# Designing a minibinder against a bacterial VapC toxin

The target is a bacterial VapC family toxin from a type II toxin-antitoxin system.

Target sequence: MTSIVVDASVIVKWLFPHGGNEANTDKALRLFTEIEAERHAVRQPPHWLAEAAAVAVRIDPSTAREKIAAFFDLQFATLASVEVYSAACALSSELGHHLFDTLYHAVALADDCVLVTADERYYQKAKRFGAIVLLADFDTSQ

Starting binder sequence: ESEEEEERERRERRRRFRRVALRLLKEAMEDYRRQFREGELSAREFLELFRKVQELKEEALEREREAEEEEEREERRRR

This is the structural model for those sequences.
């Protein structure tokens, strides 16, 4: 079992699995089923669901409450500590990138797991720090 | 007692997860049908995408059946 963090770029594909790049959407769905099969444990920063809710309300407010209630029921473990926030601040400053995004990476670094992201721009900036992989390159059962 | 409670929580969590997974897969399959109907996907693209997602759905349903069988075996052992 591999422990992972997923950021908003992957979560949005779960909230709205409608079209888009066929390789990315199907890979996000496969990842979700691998988590359901307990092949990966998930660790999240505490704000993850609030960010998911903001995305859901922006894209389709009519289904947002139902989708967020379903995601709440998943009961993903969360990690909040001074160490996580310190790492997130350092990443944000070093990379010139928004803190809410670097929090996901900071959890991965602190909990010795890997961030799975579909955000290629963040990945290219941050890959030298480790603990990060693109969704397209994540080795899931096929 | 504590071990038994953890096992129940794990099974319940897996069921909740599986219901969400099956809903997401169903939504994706419905959207692929719409995209094909509206000409946004070729027949080849549609079949490839639909098949991948349908395989994930079947795998999740198989895990559901296995969980139900295991629970039935545990019930018999407790009698």
């Amino acid at each position: 079992m591999t422990s992972i963090v997923v950021d908003a770029s992957v979560i949005v594909k779960w909230l709205f699995p409608h079209g888009g790049n066929e390789a990315n959407t199907d890979k996000a769905l496969r990842l979700f089923t691998e988590i359901e099969a307990e092949r990966h444990a998930v660790r999240q920063p505490p704000h993850w669901l609030a960010e998911a809710a903001a995305v859901a309300v922006r894209i389709d407010p009519s289904t947002a409450r139902e989708k967020i209630a379903a995601f709440f029921d998943l009961q993903f473990a969360t990690l909040a500590s001074v160490e996580v926030y310190s790492a997130a601040c350092a990443l944000s400053s070093e990379l010139g990138h928004h803190l809410f995004d670097t929090l996901y990476h900071a959890v991965a670094l602190a909990d010795d797991c890997v961030l799975v992201t579909a955000d290629e721009r963040y990945y290219q900036k941050a890959k030298r720090f480790g603990a990060i992989v693109l969704l397209a390159d994540f080795d899931t059962s096929q | 007692e504590s071990e038994e409670e953890e096992e129940r929580e794990r099974r319940e969590r897996r069921r909740r997860f599986r219901r969400v997974a099956l809903r997401l897969l169903k939504e994706a399959m419905e959207d692929y049908r719409r995209q094909f109907r509206e000409g946004e996907l070729s027949a080849r693209e549609f079949l490839e995408l639909f098949r991948k997602v349908q395989e994930l759905k079947e795998e999740a349903l198989e895990r559901e059946r296995e969980a139900e069988e295991e629970e039935e075996r545990e019930e018999r052992r407790r009698r």

All structures and changes in binding described here come from computer prediction, not from laboratory measurement.

## Asp31→Leu

What happens when an aspartate on the binder's first helix becomes hydrophobic?

Prediction: The modelled interface is about as good as before. Aspartate rests against target His18, and leucine also reaches Pro17. However, binder Arg16 loses its hold on target Asp73, which may offset the gain. The starting design stays.

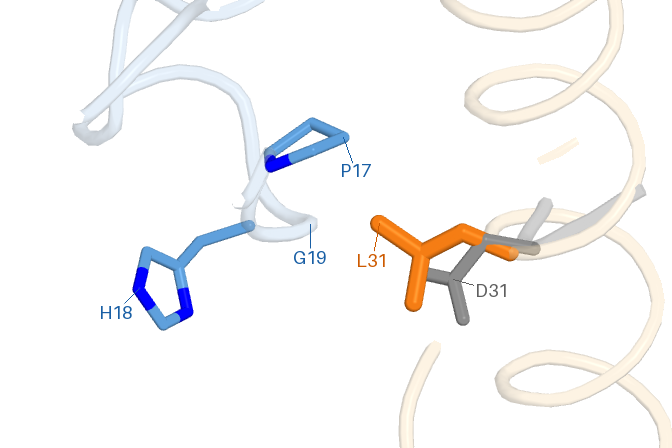
Asp31→Leu beside target Pro17, His18 and Gly19, with the old side chain gray, the new one orange and target residues blue. In every panel, a dashed line is a polar contact in that particular model; the text goes by what most predictions agree on, which may be fewer bonds.

## Arg10→Tyr + Arg76→Ala

What comes of replacing an arginine near each end of the binder?

Prediction: Predicted affinity increases. Arg10 only grazes target Glu38, whereas tyrosine lies against it and forms a hydrogen bond. Position 76 makes no lasting target contact either way, so tyrosine is the likelier cause, though it is not tested alone. Both mutations are kept.

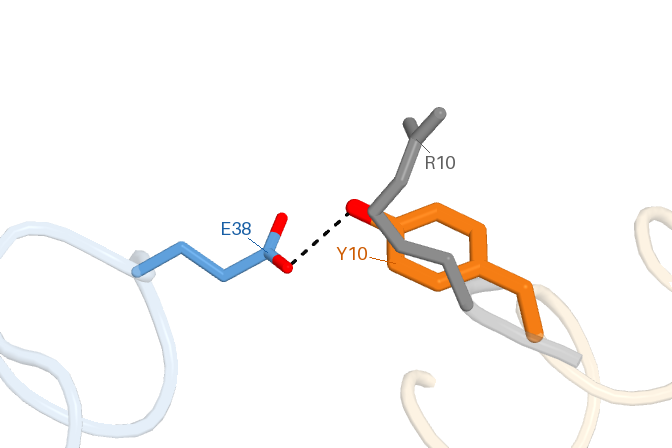
Arg10→Tyr with target Glu38.

## Leu41→Val + Lys52→Arg + Leu56→Phe

How does a smaller loop residue combine with larger ones on the second helix?

Prediction: The modelled interface deteriorates sharply. Valine gives up a faint contact with target Asn21, arginine retains the salt bridge to target Asp26, and phenylalanine meets target Leu29 and Arg30 as leucine does. These similar contacts do not explain so large a drop. The variant is discarded.

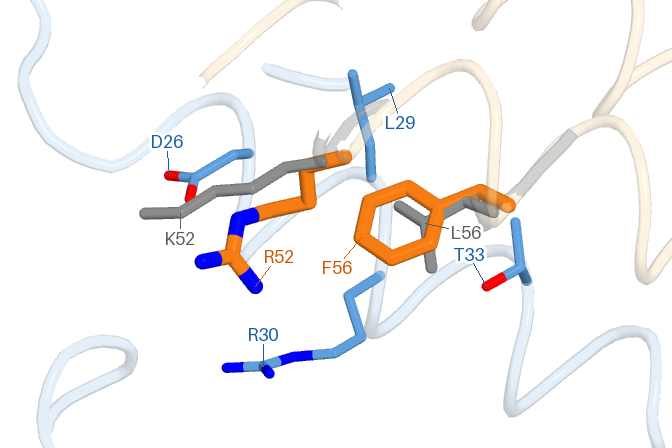
Leu56→Phe and Lys52→Arg with target Asp26, Leu29, Arg30 and Thr33.

## Arg14→Met + Leu25→Phe + Asp31→Leu

What if the first helix becomes more hydrophobic?

Prediction: Predicted affinity decreases greatly. Methionine touches target Glu36 and Glu38 but cannot reproduce Arg14's hydrogen bond to the Glu36 backbone or its salt bridge to Glu38. Phe25 barely reaches target Leu29 and Thr33, against which leucine sits snugly. Leu31, still beside target His18, is neutral alone, so suspicion falls on the other mutations. None is kept.

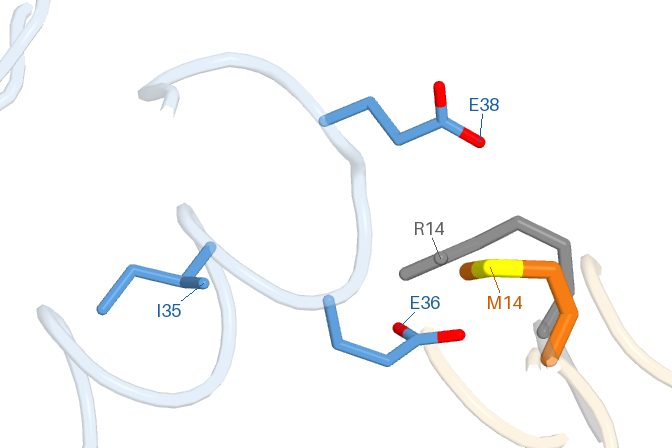
Arg14→Met with target Ile35, Glu36 and Glu38.

## Glu40→Arg

Does reversing a charge in the binder's loop matter?

Prediction: Predicted affinity is essentially unchanged. Glutamate only brushes target Asn21, and arginine finds no steady partner, so this charge seems to matter little. Glu40 stays.

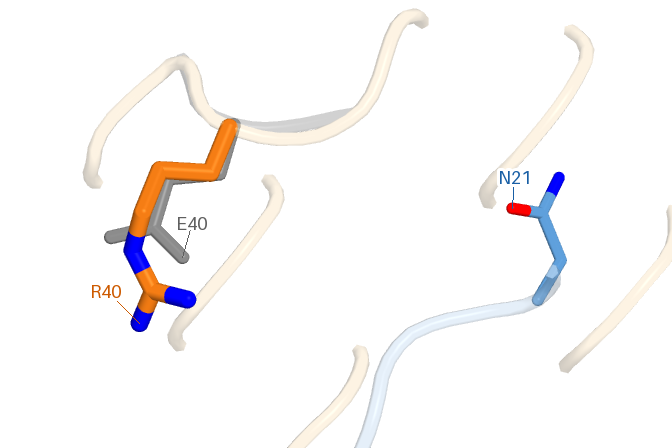
Glu40→Arg near target Asn21.

## Arg16→Thr + Leu25→Met

How does the first helix respond to a shorter polar residue and a more flexible hydrophobic one?

Prediction: The modelled interface holds roughly steady. Threonine rests against target Asp73, as Arg16 does in the best design so far. Methionine keeps leucine's contact with target Thr33 but not with Leu29. The pair appears tolerated but is not adopted.

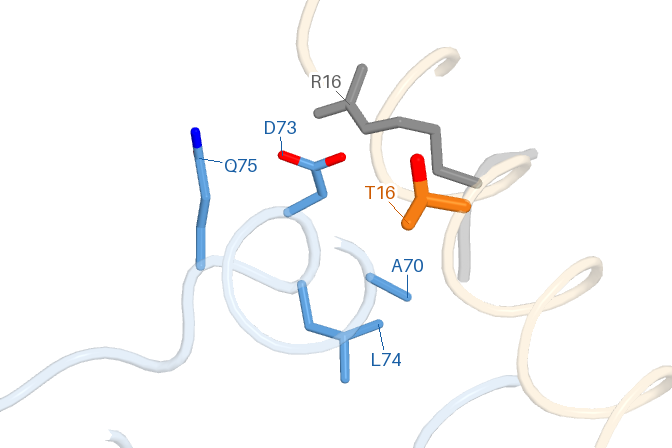
Arg16→Thr with target Ala70, Asp73, Leu74 and Gln75.

## Val53→Ala

What does trimming a side chain on the second helix do?

Prediction: This mutation is predicted to boost binding. Valine scarcely touches target Leu29, and alanine has no steady contact. Farther away, binder Arg13 gains hydrogen bonds to the backbone of target Leu74 and Gln75. The smaller residue may let the helices settle differently, and alanine also favors helical structure. Ala53 is carried forward.

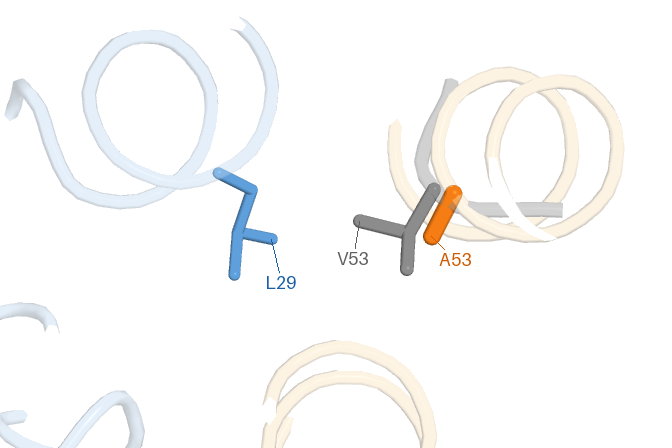
Val53→Ala near target Leu29.

## Arg14→His + Lys52→Glu + Arg63→Thr

What follows when positive charges are removed from both helices?

Prediction: Predicted affinity falls steeply, and the binder has no reliable modelled placement. In the best design so far, Arg14 pairs with target Glu38, Arg63 pairs with target Glu36, and Lys52 lies near target Asp26. Losing charge complementarity with these acidic residues is a plausible cause, but the individual effects cannot be separated. The variant is dropped.

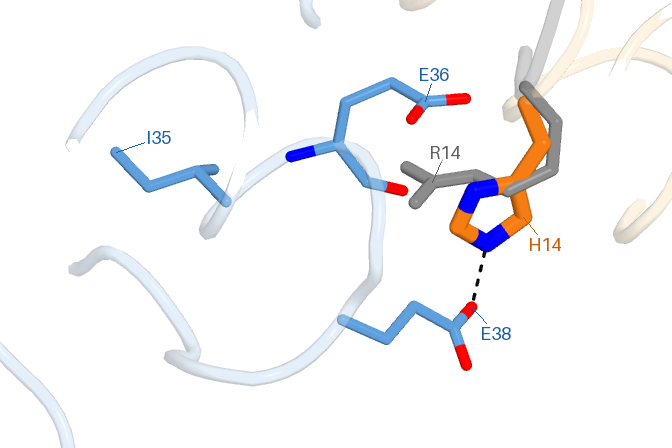
Arg14→His with target Ile35, Glu36 and Glu38.

## Asp31→Leu + Phe50→Tyr + Ala60→Val

How does Leu31 fare alongside mutations on the second helix?

Prediction: The modelled interface improves. Leu31 again adds target Pro17 to its His18 contact. Val60 fits against target Thr33 and Glu36, where alanine barely reaches Glu36, while position 50 stays without a steady target contact. Binder Arg23 also gains a salt bridge to target Glu66, though salt bridges elsewhere are lost.

Since Leu31 alone is neutral in the starting design, valine filling spare room is an appealing explanation, but no variant isolates it. All three mutations join the best design so far.

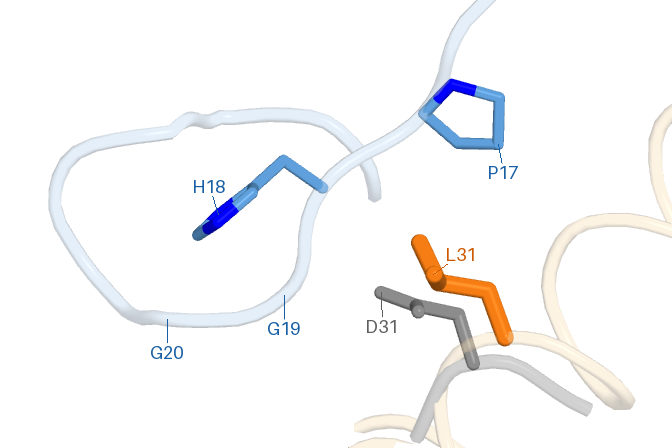
Asp31→Leu with target Pro17, His18, Gly19 and Gly20.

## Arg14→Met + Glu40→Arg

What if the binder loses an arginine on its first helix and gains one in its loop?

Prediction: The pair is predicted to diminish binding. Methionine still lies against target Glu38, but the salt bridge and the hydrogen bond to the target Glu36 backbone disappear. Arg40 only skims target Gly20 and Glu22. Its earlier neutrality points to the loss of Arg14 as the likely cost. Neither mutation is kept.

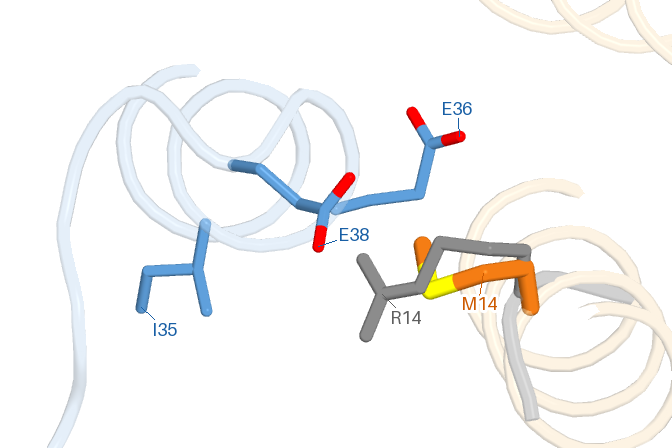
Arg14→Met beside target Ile35, Glu36 and Glu38.

## Arg18→His + Val20→Leu + Ala28→Val

How does the target respond to a histidine and larger hydrophobic residues along the first helix?

Prediction: Predicted affinity decreases. Binder His18 trades arginine's packing on target Glu36 for a hydrogen bond. Leu20 adds target Ala70 to valine's contacts with Phe32, Phe71 and Leu74, and Val28 presses against target Pro17, Thr25 and Leu29, where alanine hardly touches.

Meanwhile, binder Arg13 loses its backbone hydrogen bonds and Arg14 its salt bridge to target Glu38. The added bulk may shift the helix. The variant is set aside.

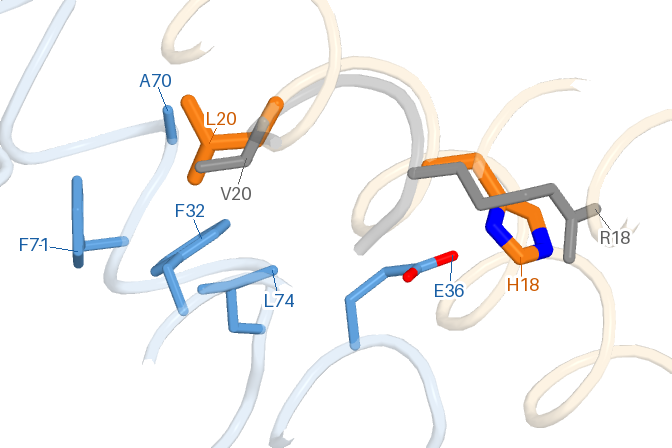
Val20→Leu and Arg18→His with target Phe32, Glu36, Ala70, Phe71 and Leu74.

## Leu25→Ser

What happens with a small polar residue at binder position 25?

Prediction: The modelled interface deteriorates. Serine still touches target Leu29 but offers much less hydrophobic surface, and binder Arg23 loses its salt bridge to target Glu66. Together with the methionine and phenylalanine variants, this suggests a preference for a medium-sized, nonaromatic hydrophobic residue. Leu25 stays.

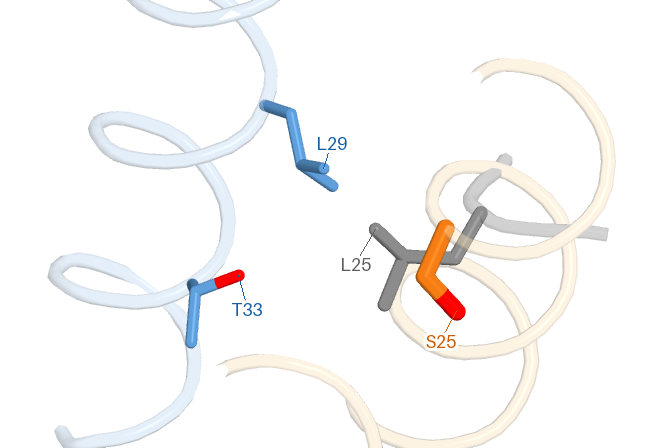
Leu25→Ser with target Leu29 and Thr33.

## Arg16→Ala + Phe17→Leu + Glu45→Gln

What results from shrinking neighbors on the first helix and neutralizing a charge on the second?

Prediction: Binding is expected to weaken. Alanine touches target Asp73 but lacks the hydrogen bond Arg16 now makes to its backbone. Phe17 nestles among target Ile35, Glu36, Leu74 and Phe76, whereas leucine gains Phe32 but loses Ile35 and Phe76. Gln45 gives up only a slight contact with target Asn21. The best design so far stands.

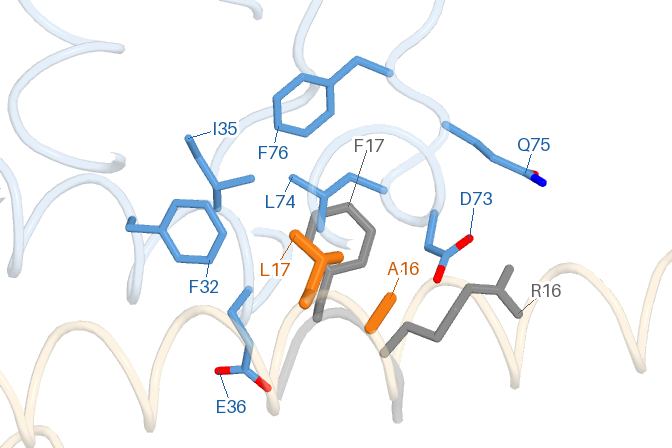
Phe17→Leu and Arg16→Ala with target Phe32, Ile35, Glu36, Asp73, Leu74, Gln75 and Phe76.

## Arg16→Glu + Leu41→Phe

What is the effect of an acid at binder position 16 and an aromatic ring in the loop?

Prediction: Predicted affinity goes down. Glutamate replaces the hydrogen bond to target Asp73 with a nearby like charge, which probably repels it. Phe41 loses leucine's packing on target Gly19 and only brushes Gly20. Either could contribute, and neither is kept.

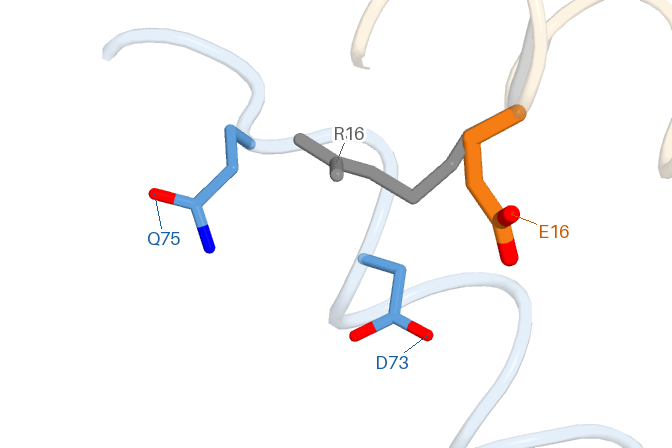
Arg16→Glu with target Asp73 and Gln75.

## Arg16→Ala + Phe17→Leu

How does this pair behave with binder Glu45 left in place?

Prediction: The modelled interface again deteriorates, so the decline does not require Glu45→Gln. Ala16 touches target Asp73 and Leu74 without hydrogen bonding, and Leu17 again misses target Ile35 and Phe76. Since threonine is tolerated at position 16 in an earlier variant, the lost aromatic ring may matter more, though this is not isolated. The pair is rejected.

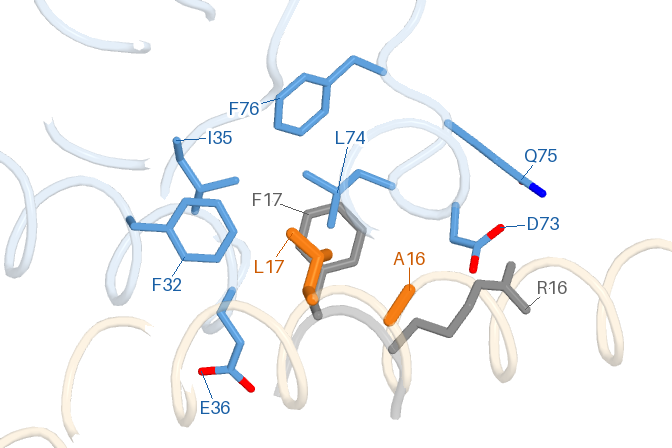
Phe17→Leu and Arg16→Ala beside target Phe32, Ile35, Glu36, Asp73, Leu74, Gln75 and Phe76.

## Arg18→His + Val20→Leu + Leu61→Lys

What if binder His18 and Leu20 are combined with a lysine on the second helix?

Prediction: Predicted affinity stays about level. Histidine both rests against and hydrogen bonds to target Glu36, Leu20 again reaches target Ala70, and position 61 has no steady target contact before or after. This suggests that Val28 is the liability in the earlier combination, perhaps through crowding. The variant is not adopted.

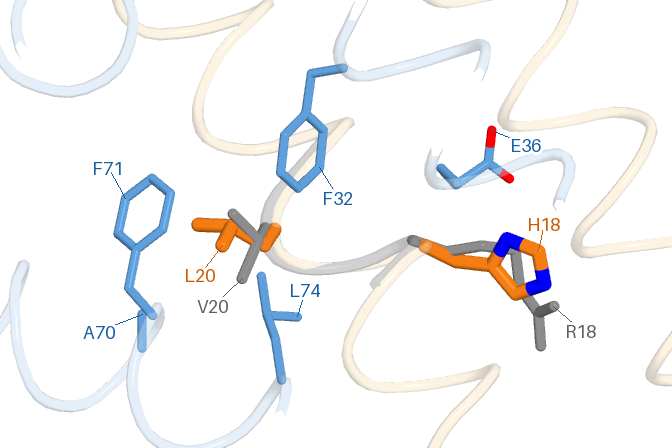
Val20→Leu and Arg18→His beside target Phe32, Glu36, Ala70, Phe71 and Leu74.

## What this target wants from a binder

The best design overall carries Arg10→Tyr + Asp31→Leu + Phe50→Tyr + Val53→Ala + Ala60→Val + Arg76→Ala. Its interface is confidently modelled, and its predicted affinity is far higher than that of the start.

Final binder sequence: ESEEEEEREYRERRRRFRRVALRLLKEAMELYRRQFREGELSAREFLELYRKAQELKEEVLEREREAEEEEEREEARRR

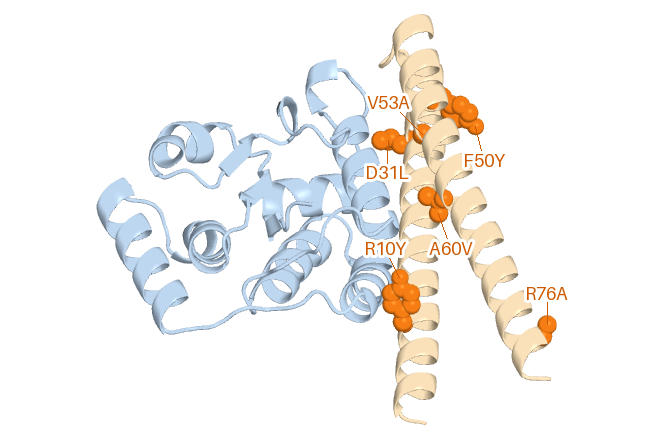
The final complex, with the target pale blue, the binder pale orange and side chains that differ from the start as orange spheres.

The predictions favor a hydrophobic face on the binder's first helix: aromatic Phe17 against target Ile35, Leu74 and Phe76, and aliphatic residues at 20, 21, 24 and 25 covering target Trp14, Leu29, Phe32 and Phe71. On the second helix, they favor Leu56 and Val60 against the target helix bearing Thr33, with a small residue at 53.

Around this core, they favor partners for the target's acidic residues: binder Tyr10 and Arg14 for Glu38, Arg23 for Glu66, Lys52 for Asp26 and Arg63 for Glu36. Binder Arg13 and Arg16 supply hydrogen bonds to the target backbone from Asp73 to Gln75.

The predictions disfavor serine at binder position 25. On the less certain evidence of combined mutations, they also argue against replacing Arg14, shrinking Phe17, placing an acid at 16, or adding bulk at 25, 28 or 56.